Interviewer: Which surface does the binder cover on this target, an endonuclease domain-containing protein from Streptomyces?

Designer: Mainly a set of strands and their neighbouring loops, with helices at the edge. The structures and the changes in binding all come from computation, and none is measured.

Interviewer: The target sequence is: MPHIPPPKSQCAHRKYGLTCVEYDRLRDDASASCQICGRSELDTQYGLVVDHDAKIGNWAVRGLLCNDCNAALPHGSSPDWAHSYLRNPWWKRELAARGIDDYKAIEEPPVGSRVLADGRLGFKRTRKGWEHTAAYFALPRSWEELNRRFGPHKIRVVS

The starting 75-residue minibinder is: MSETERRQKKNWEFAEKMSDALKKNPSLAADPEYKRMVDEIEAFDEEEFQEQLPEFERRLDAAAEEVAREAREAA

Here is the predicted structure of the unmutated complex.
């Protein structure tokens, strides 16, 4: 039995900010099936695809879809056949469980504040923006950019 | 203090340590070993990061010490 661990990038859900535990919860929520057409994961060639709302951010997961429904879903519109799926996305339910009704209403912490994103990435707010503690070559980020990458539920004010 | 709070405090302390090391020796940002460490931290989730944190601390200390030694010898 090989003892070499799998490469870190093999869990495709990580690019949407989901840990393996969170992804397992999403799968349970979806009953391991496409949340538009009901096709079981077992009836798909490549499994279910994580669907997200790119207008909101990388973290804004809507649900799990088969490849066909994912490919058919239009950008920027709400077709009747997907309406019930689109109106109650996973990310909205996750925020609601944390008492966050509107992700855009999260007030930016004042200059001097420090945040920990995703439990590991530190940022400090200066007059220039949010500076990454480990990567001074990186340009300071806006609060909007942090919220697009991590989401308000994954950013914790330290001080 | 809850376990979650202890972990987050420890994780922030390491983030601050990286920031302090960069301020002390800005050339650390160009160090190949430092850059590899940052890339790994960016790619990890929180649990992977927590599991590897002692190793990241050792790697940071080693890279910072090497850069500081080089700066003294160049002076």
């Amino acid at each position: 039995m090989p003892h070499i661990p799998p490469p870190k990038s093999q869990c495709a859900h990580r690019k949407y900010g989901l840990t393996c535990v969170e992804y397992d919860r999403l799968r349970d929520d979806a009953s391991a099936s496409c949340q538009i057409c009901g096709r079981s994961e077992l009836d798909t060639q490549y499994g279910l695809v994580v669907d997200h709302d790119a207008k909101i951010g990388n973290w804004a997961v809507r649900g799990l879809l088969c490849n066909d429904c994912n490919a058919a879903l239009p950008h920027g519109s709400s077709p009747d056949w997907a309406h019930s799926y689109l109106r109650n996305p996973w990310w909205k339910r996750e925020l609601a469980a944390r008492g966050i009704d509107d992700y855009k209403a999260i007030e930016e912490p004042p200059v001097g504040s420090r945040v920990l994103a995703d439990g590991r990435l530190g940022f400090k707010r200066t007059r220039k923006g949010w500076e990454h503690t480990a990567a001074y070559f990186a340009l300071p980020r806006s609060w909007e950019e942090l919220n697009r990458r991590f989401g308000p539920h994954k950013i914790r004010v330290v001080s | 203090m809850s376990e979650t709070e202890r972990r987050q405090k420890k994780n922030w302390e390491f983030a601050e340590k990286m920031s302090d090391a960069l301020k002390k020796n800005p050339s650390l940002a160009a160090d190949p070993e430092y850059k590899r460490m940052v890339d790994e931290i960016e790619a990890f989730d929180e649990e992977e990061f927590q599991e590897q944190l002692p190793e990241f601390e050792r790697r940071l200390d080693a890279a910072a010490e090497e850069v500081a030694r080089e700066a003294r010898e160049a002076a």

Does binding survive Thr4 to Ser with Gln8 to Ala, in the binder's first helix?

Designer: Yes, and it is predicted to improve greatly. Ser4 hydrogen-bonds to the target's Arg156, whereas Thr4 has no lasting contact. Position 8 trades the target's Leu116 for packing against that same arginine. Smaller side chains may let the helix settle closer, though neither substitution can be credited alone. This becomes the parent sequence.

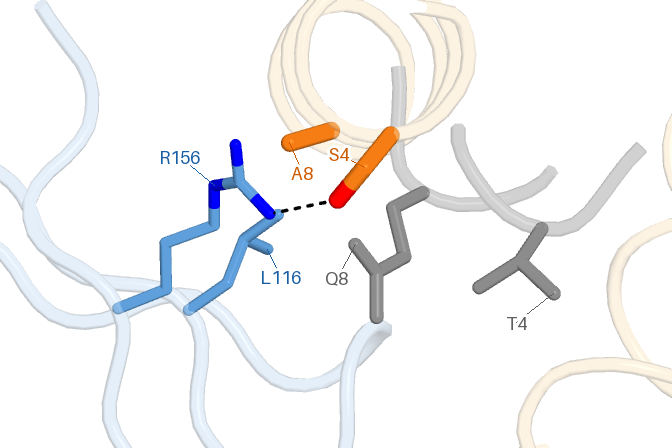
Thr4 to Ser and Gln8 to Ala beside Leu116 and Arg156, with old side chains gray, new ones orange and target residues blue. Only one of the repeated predictions is pictured each time, with dashes for its possible hydrogen bonds; the text counts only contacts that most of the models share.

Interviewer: Say what Pro26 to Glu, in the second helix, does to the interaction.

Designer: Nothing notable in the prediction. Proline rests against the target's Tyr136 and glutamate only grazes it, so that contact seems dispensable. The parent sequence stays.

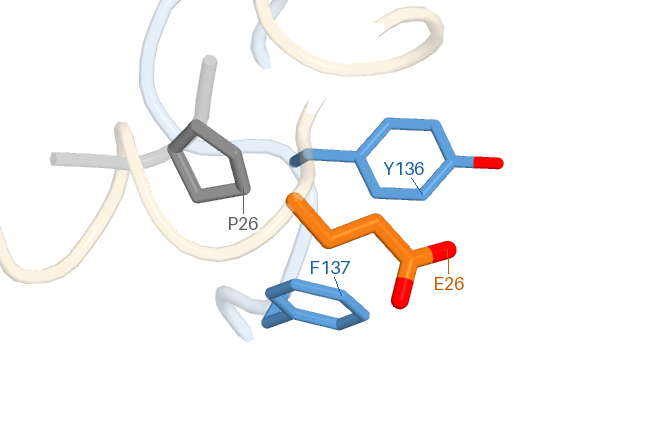
Pro26 to Glu near the target's Tyr136 and Phe137.

Interviewer: Does Trp12 to Leu, in the first helix, make the binder less effective?

Designer: Yes, far less, by prediction. Tryptophan spreads over the target's Arg114, Val115, Gly122, Phe123, Lys124, Thr133 and Val158. With leucine, no reliable binding arrangement emerges, probably because it cannot cover what the broad ring does. Trp12 stays.

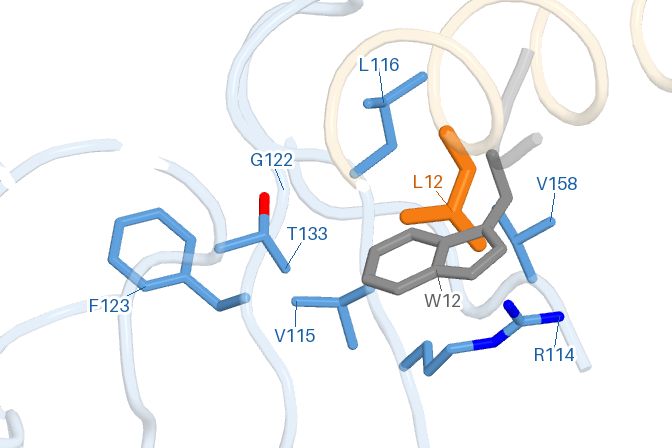
Trp12 to Leu among target residues including Arg114, Phe123 and Val158.

Interviewer: Does the binder bind better with Met18 to Val, further along that helix?

Designer: No, it is predicted to bind much worse. Both pack against the target's Ala134, but the binder's Ser19 loses its backbone hydrogen bond to the target's Thr133. Valine branches close to the backbone and may distort the helix. Met18 stays.

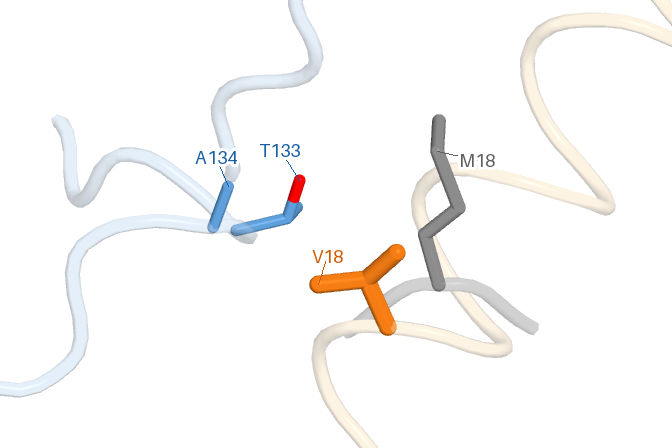
Met18 to Val beside the target's Thr133 and Ala134.

Interviewer: Gain, loss or no change from Ile41 to Thr, in the third helix?

Designer: A predicted loss. The backbone hydrogen bond to the target's Arg120 persists, but the packing against it goes. Smaller, polar threonine presumably suits arginine's carbon stem less well, so Ile41 remains.

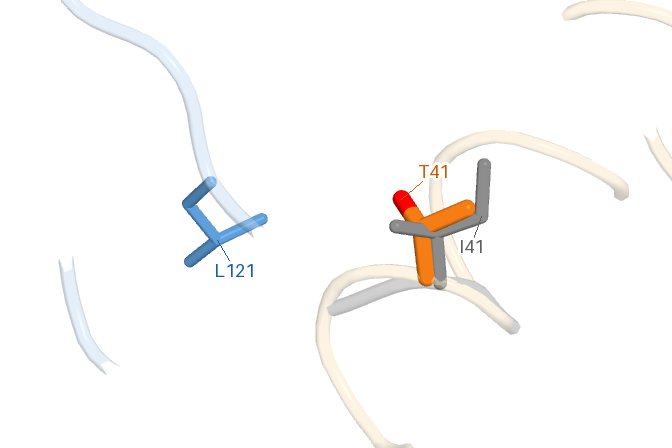
Ile41 to Thr near the target's Leu121, with the old binder laid onto the new pose.

Interviewer: Does binding survive Asn11 to Met, in the first helix?

Designer: No, it is expected to weaken sharply. Asparagine lies against the target's Leu116 and hydrogen-bonds to the backbone of Gly119. Methionine's side chain cannot make that bond, which may be partly why the variant has no dependable placement. Asn11 stays.

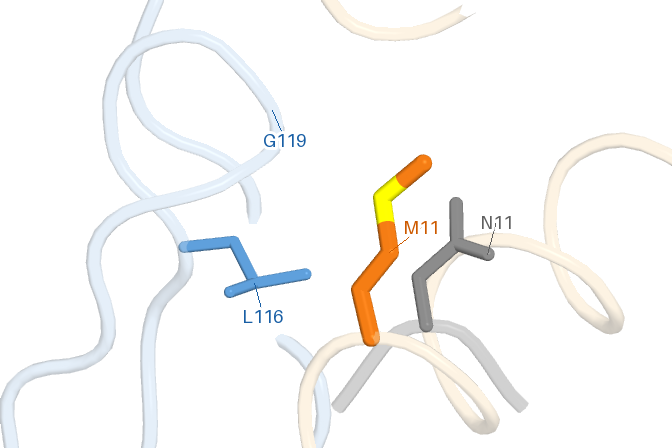
Asn11 to Met beside the target's Leu116 and Gly119.

Interviewer: What does Glu48 to Lys, in the fourth helix, do to the interaction?

Designer: The modelled interaction holds. Glutamate has no persistent partner here, and lysine merely brushes the target's Ser9 and Arg14, so the charge seems to matter little. The parent sequence is unchanged.

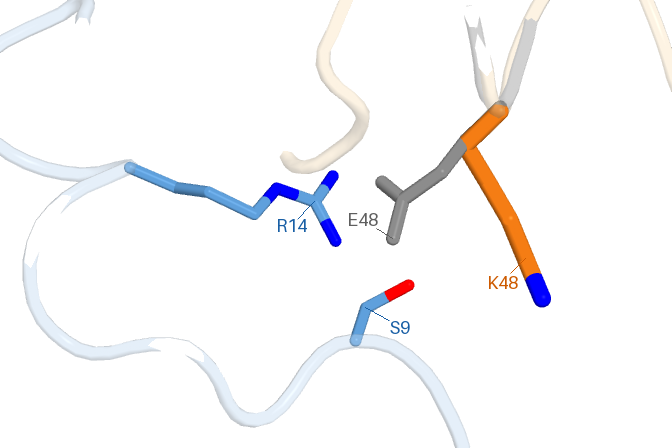
Glu48 to Lys near the target's Ser9 and Arg14, with the old binder laid onto the new pose.

Interviewer: Does Leu22 to Ala, in the first helix, render the binder less effective?

Designer: Yes, the predicted drop is large. Leucine covers the target's Ala134, Ala135 and Tyr136, and alanine appears too short to reach them. The binder's Ser19 also loses its backbone-to-backbone bond with Thr133. Leu22 is kept.

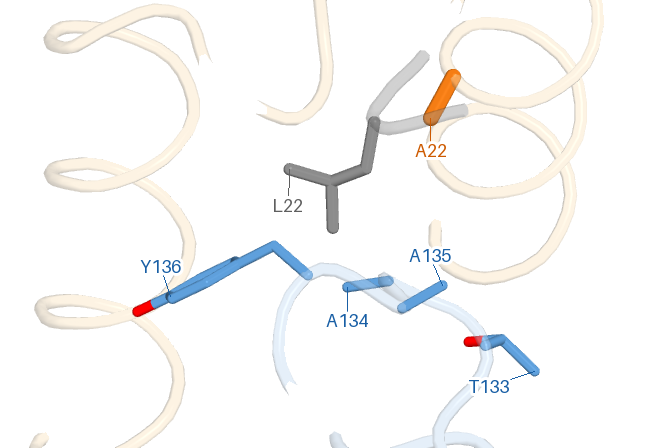
Leu22 to Ala against the target's loop from Thr133 to Tyr136.

Interviewer: Is binding better with Glu5 to Lys and Ala15 to Phe, both in that helix?

Designer: No, far worse in the prediction. Glu5 skims the target's Arg156, while Ala15 nestles against Thr133 and hydrogen-bonds to it through the backbone. The variant cannot be placed with confidence. Charge repulsion or crowding could be responsible, and neither substitution is kept.

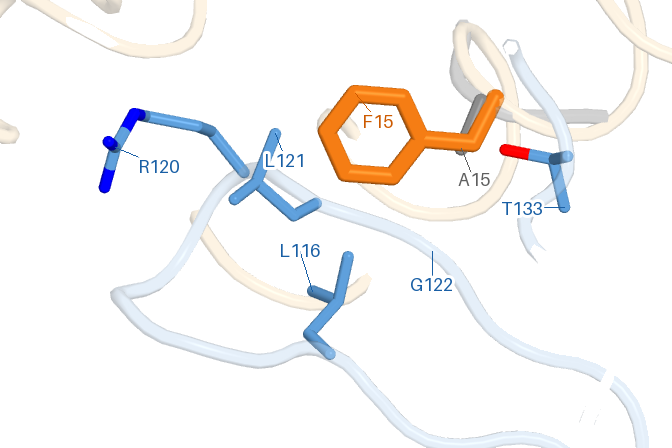
Ala15 to Phe near the target's Leu116, Arg120 and Thr133, with the variant laid onto the earlier pose.

Interviewer: Gain, loss or no change from Ser19 to Asp, in the same helix?

Designer: No predicted change. Aspartate keeps serine's packing and backbone bond with the target's Thr133 and adds a salt bridge to Lys124. The cost of stripping water from those charges may cancel the benefit. Ser19 stays.

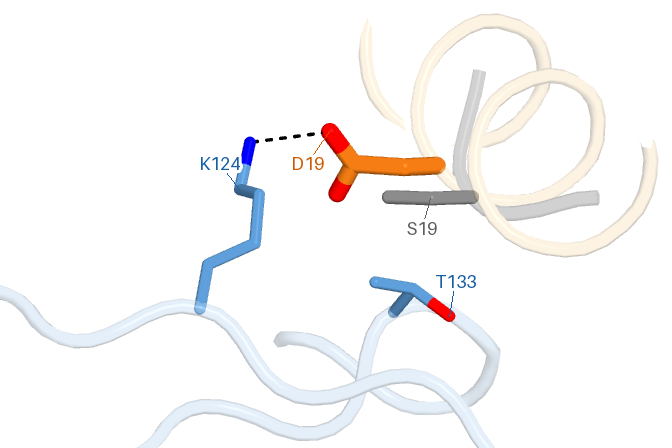
Ser19 to Asp beside the target's Lys124 and Thr133.

Interviewer: Does binding survive Phe44 to Gly, in the loop after the third helix?

Designer: Yes, and it improves in the model. Either residue hydrogen-bonds to the target's Arg120 through its backbone, so the ring seems unnecessary. The binder's Glu42 gains packing on the target's Tyr136, perhaps because glycine lets the loop relax. Gly44 joins the parent sequence.

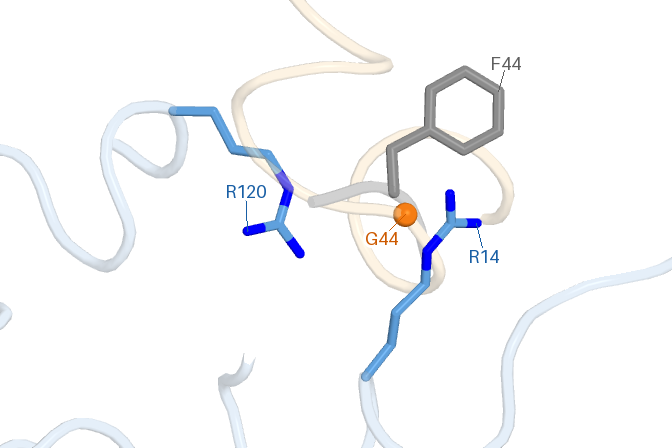
Phe44 to Gly near the target's Arg14 and Arg120, with the old binder laid onto the new pose.

Interviewer: Say what Ala8 to Gln with Asn11 to Tyr does, back in the first helix.

Designer: It greatly loosens the predicted interaction. Ala8 packs on the target's Arg156 and Asn11 bonds to the Gly119 backbone, but the variant finds no convincing fit. Both replacements are bulkier, and either may crowd the surface. Neither is carried forward.

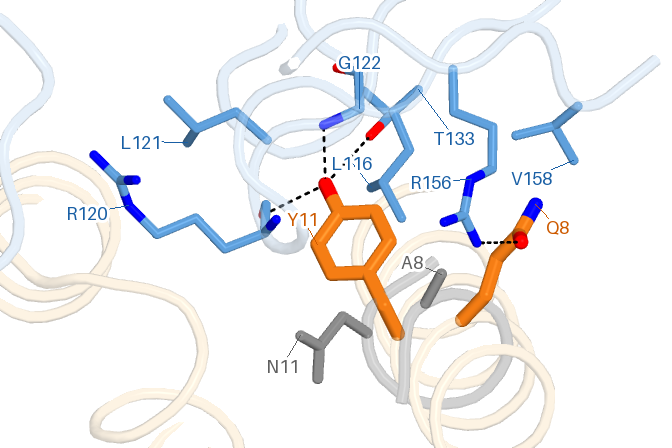
Ala8 to Gln and Asn11 to Tyr near the target's Leu116, Arg120 and Arg156.

Interviewer: Does the loop substitution Asp45 to Glu make the binder less effective?

Designer: No, it is predicted to be more effective. Glutamate keeps aspartate's salt bridge to the target's Arg14 and its packing on Thr19. It also lies against Arg14 and hydrogen-bonds to the Cys20 backbone, plausibly thanks to its longer reach. Glu45 enters the parent sequence.

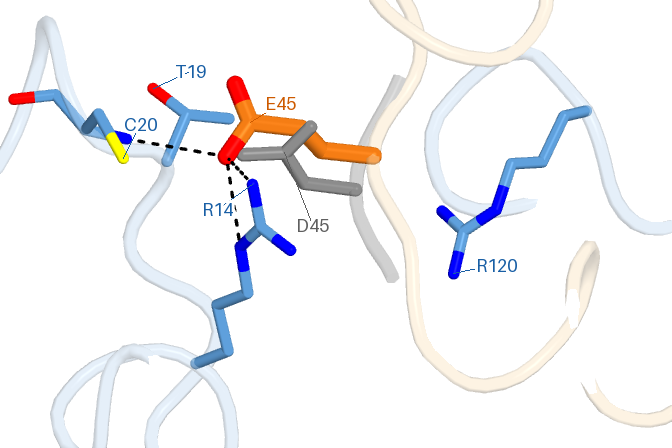
Asp45 to Glu beside the target's Arg14, Thr19 and Cys20.

Interviewer: Does it bind better with Ser4 to Arg and Glu16 to Tyr, in the first helix?

Designer: No, computed binding is much worse. Ser4 bonds to the target's Arg156, and Glu16 lightly touches Arg114 and Lys124. No trustworthy arrangement emerges for the variant. Adding positive charge and removing negative charge beside these basic residues may hurt, but the effects cannot be separated. Both are dropped.

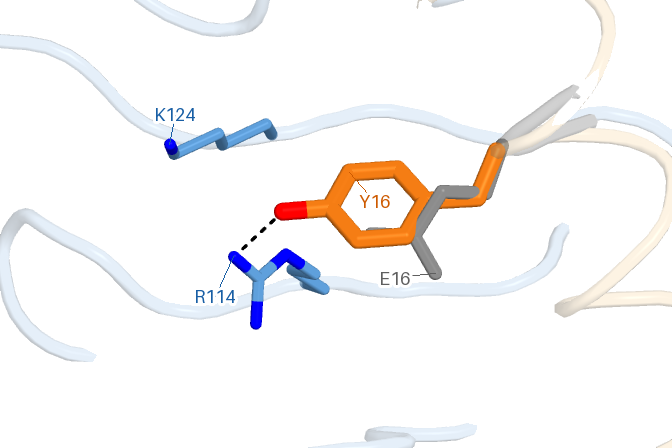
Glu16 to Tyr near the target's Arg114 and Lys124.

Interviewer: Gain, loss or no change from Glu16 to Ile with Ser19 to Gly, in that helix?

Designer: A large predicted loss. Ile16 only grazes the target's Arg114. Gly19 gives up serine's hydrogen bonds to Lys124 and Thr133, and the binder's Trp12 loses contact with Lys124. Glycine may loosen the helix, though either substitution could be responsible. The parent sequence stands.

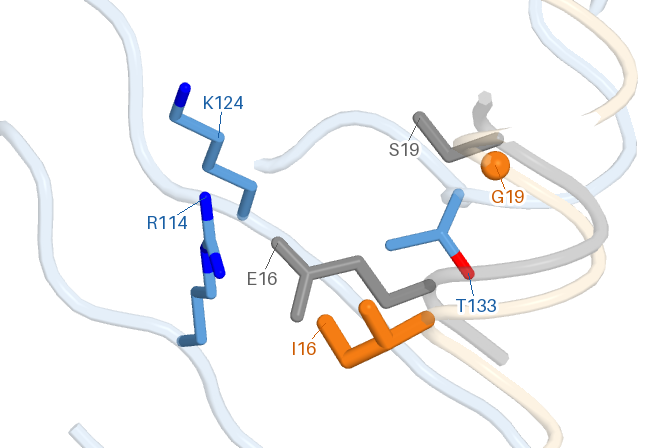
Glu16 to Ile and Ser19 to Gly near the target's Arg114, Lys124 and Thr133.

Interviewer: Does binding survive Ala15 to Phe on its own?

Designer: No, it weakens greatly in the prediction. The ring reaches the target's Leu116, Arg120, Leu121 and Gly122, but both position 15 and the binder's Ser19 lose their hold on Thr133. Its bulk seems to prop the helix away from that loop. Ala15 stays.

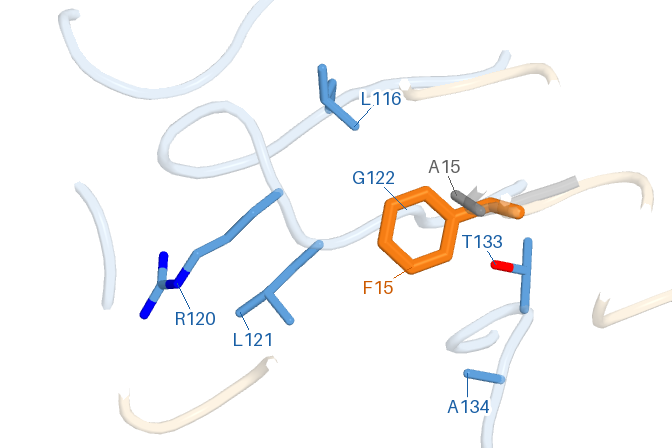
Ala15 to Phe among the target's Leu116, Arg120, Leu121, Gly122 and Thr133.

Interviewer: What do Asn11 to Ser and, in the fourth helix, Glu46 to Pro do?

Designer: They loosen the modelled interaction. Serine keeps the bond to the target's Gly119 and packs on Leu116, while position 46 shifts from Gly119 to Asp118. The binder's Ser19 also loses its bond to Lys124. The cause is unclear, and neither is kept.

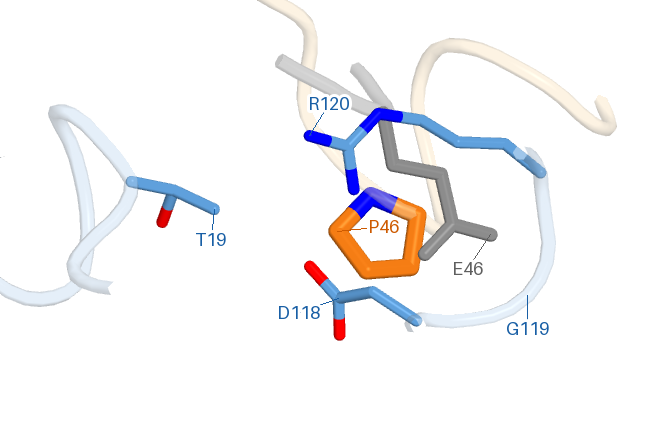
Glu46 to Pro near the target's Asp118, Gly119 and Arg120.

Interviewer: Does Glu46 to His render the binder less effective?

Designer: Yes, far less, according to the model. Both residues pack on the target's Gly119, so the contacts do not explain it. Glu46 remains.

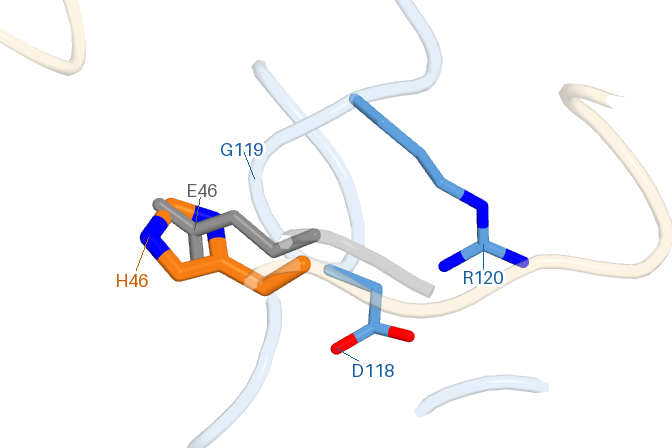
Glu46 to His beside the target's Asp118, Gly119 and Arg120.

Interviewer: Does it bind better with Leu22 to Ile and Glu45 to Asp?

Designer: No, predicted binding is about the same. Isoleucine holds the target's Ala134 but loses Ala135. Aspartate keeps the Arg14 salt bridge but loses the Cys20 bond. New packing, of the binder's Tyr34 on Ala134 and its Glu47 on the target's Val21, may compensate. The parent sequence stays.

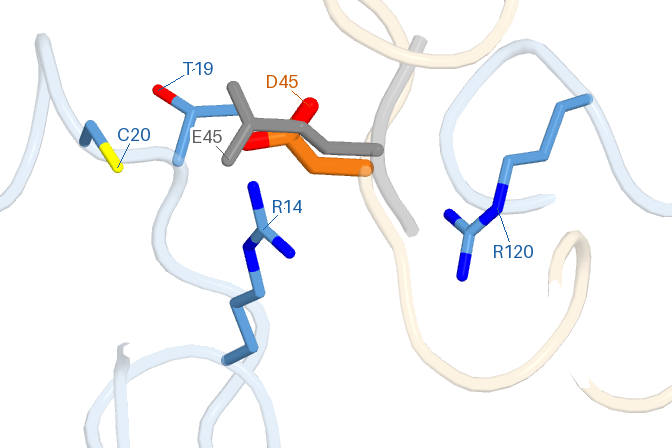
Glu45 to Asp beside the target's Arg14, Thr19 and Cys20.

Interviewer: Which design comes out best overall?

Designer: The one carrying Ser4, Ala8, Gly44 and Glu45, which is predicted to bind far better than the start: MSESERRAKKNWEFAEKMSDALKKNPSLAADPEYKRMVDEIEAGEEEEFQEQLPEFERRLDAAAEEVAREAREAA

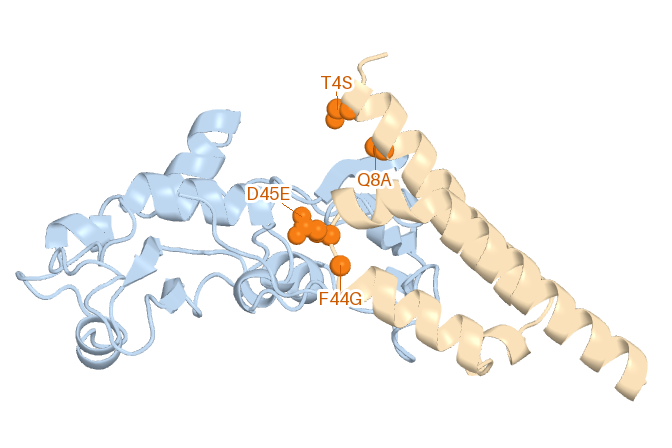
The final complex, with the target pale blue, the binder pale orange and the changed side chains as orange spheres.

Interviewer: What does this target want from a binder?

Designer: The predictions favor a first helix with broad, aromatic Trp12 on the target's strands and Asn11 bonding to its Gly119. They favor small residues at 4 and 8, as a pair, beside the target's Arg156. Along the target's Thr133 loop, they prefer tiny Ala15, a short polar residue at 19, and sizeable hydrophobic side chains such as Met18 and Leu22.

Further along the binder, they favor Ile41 against the target's Arg120, flexible Gly44, an acid at 45 facing Arg14, preferably glutamate, and Glu46. The binder's Glu42 bonds to the target's Arg120, His132 and Arg149, though no variant tests it. Positions 26 and 48 look tolerant. The predictions argue against bulk at 11 or 15, shrinking 12, 18, 22 or 41, histidine at 46, and new contacts that come at the expense of the backbone bonds to Thr133.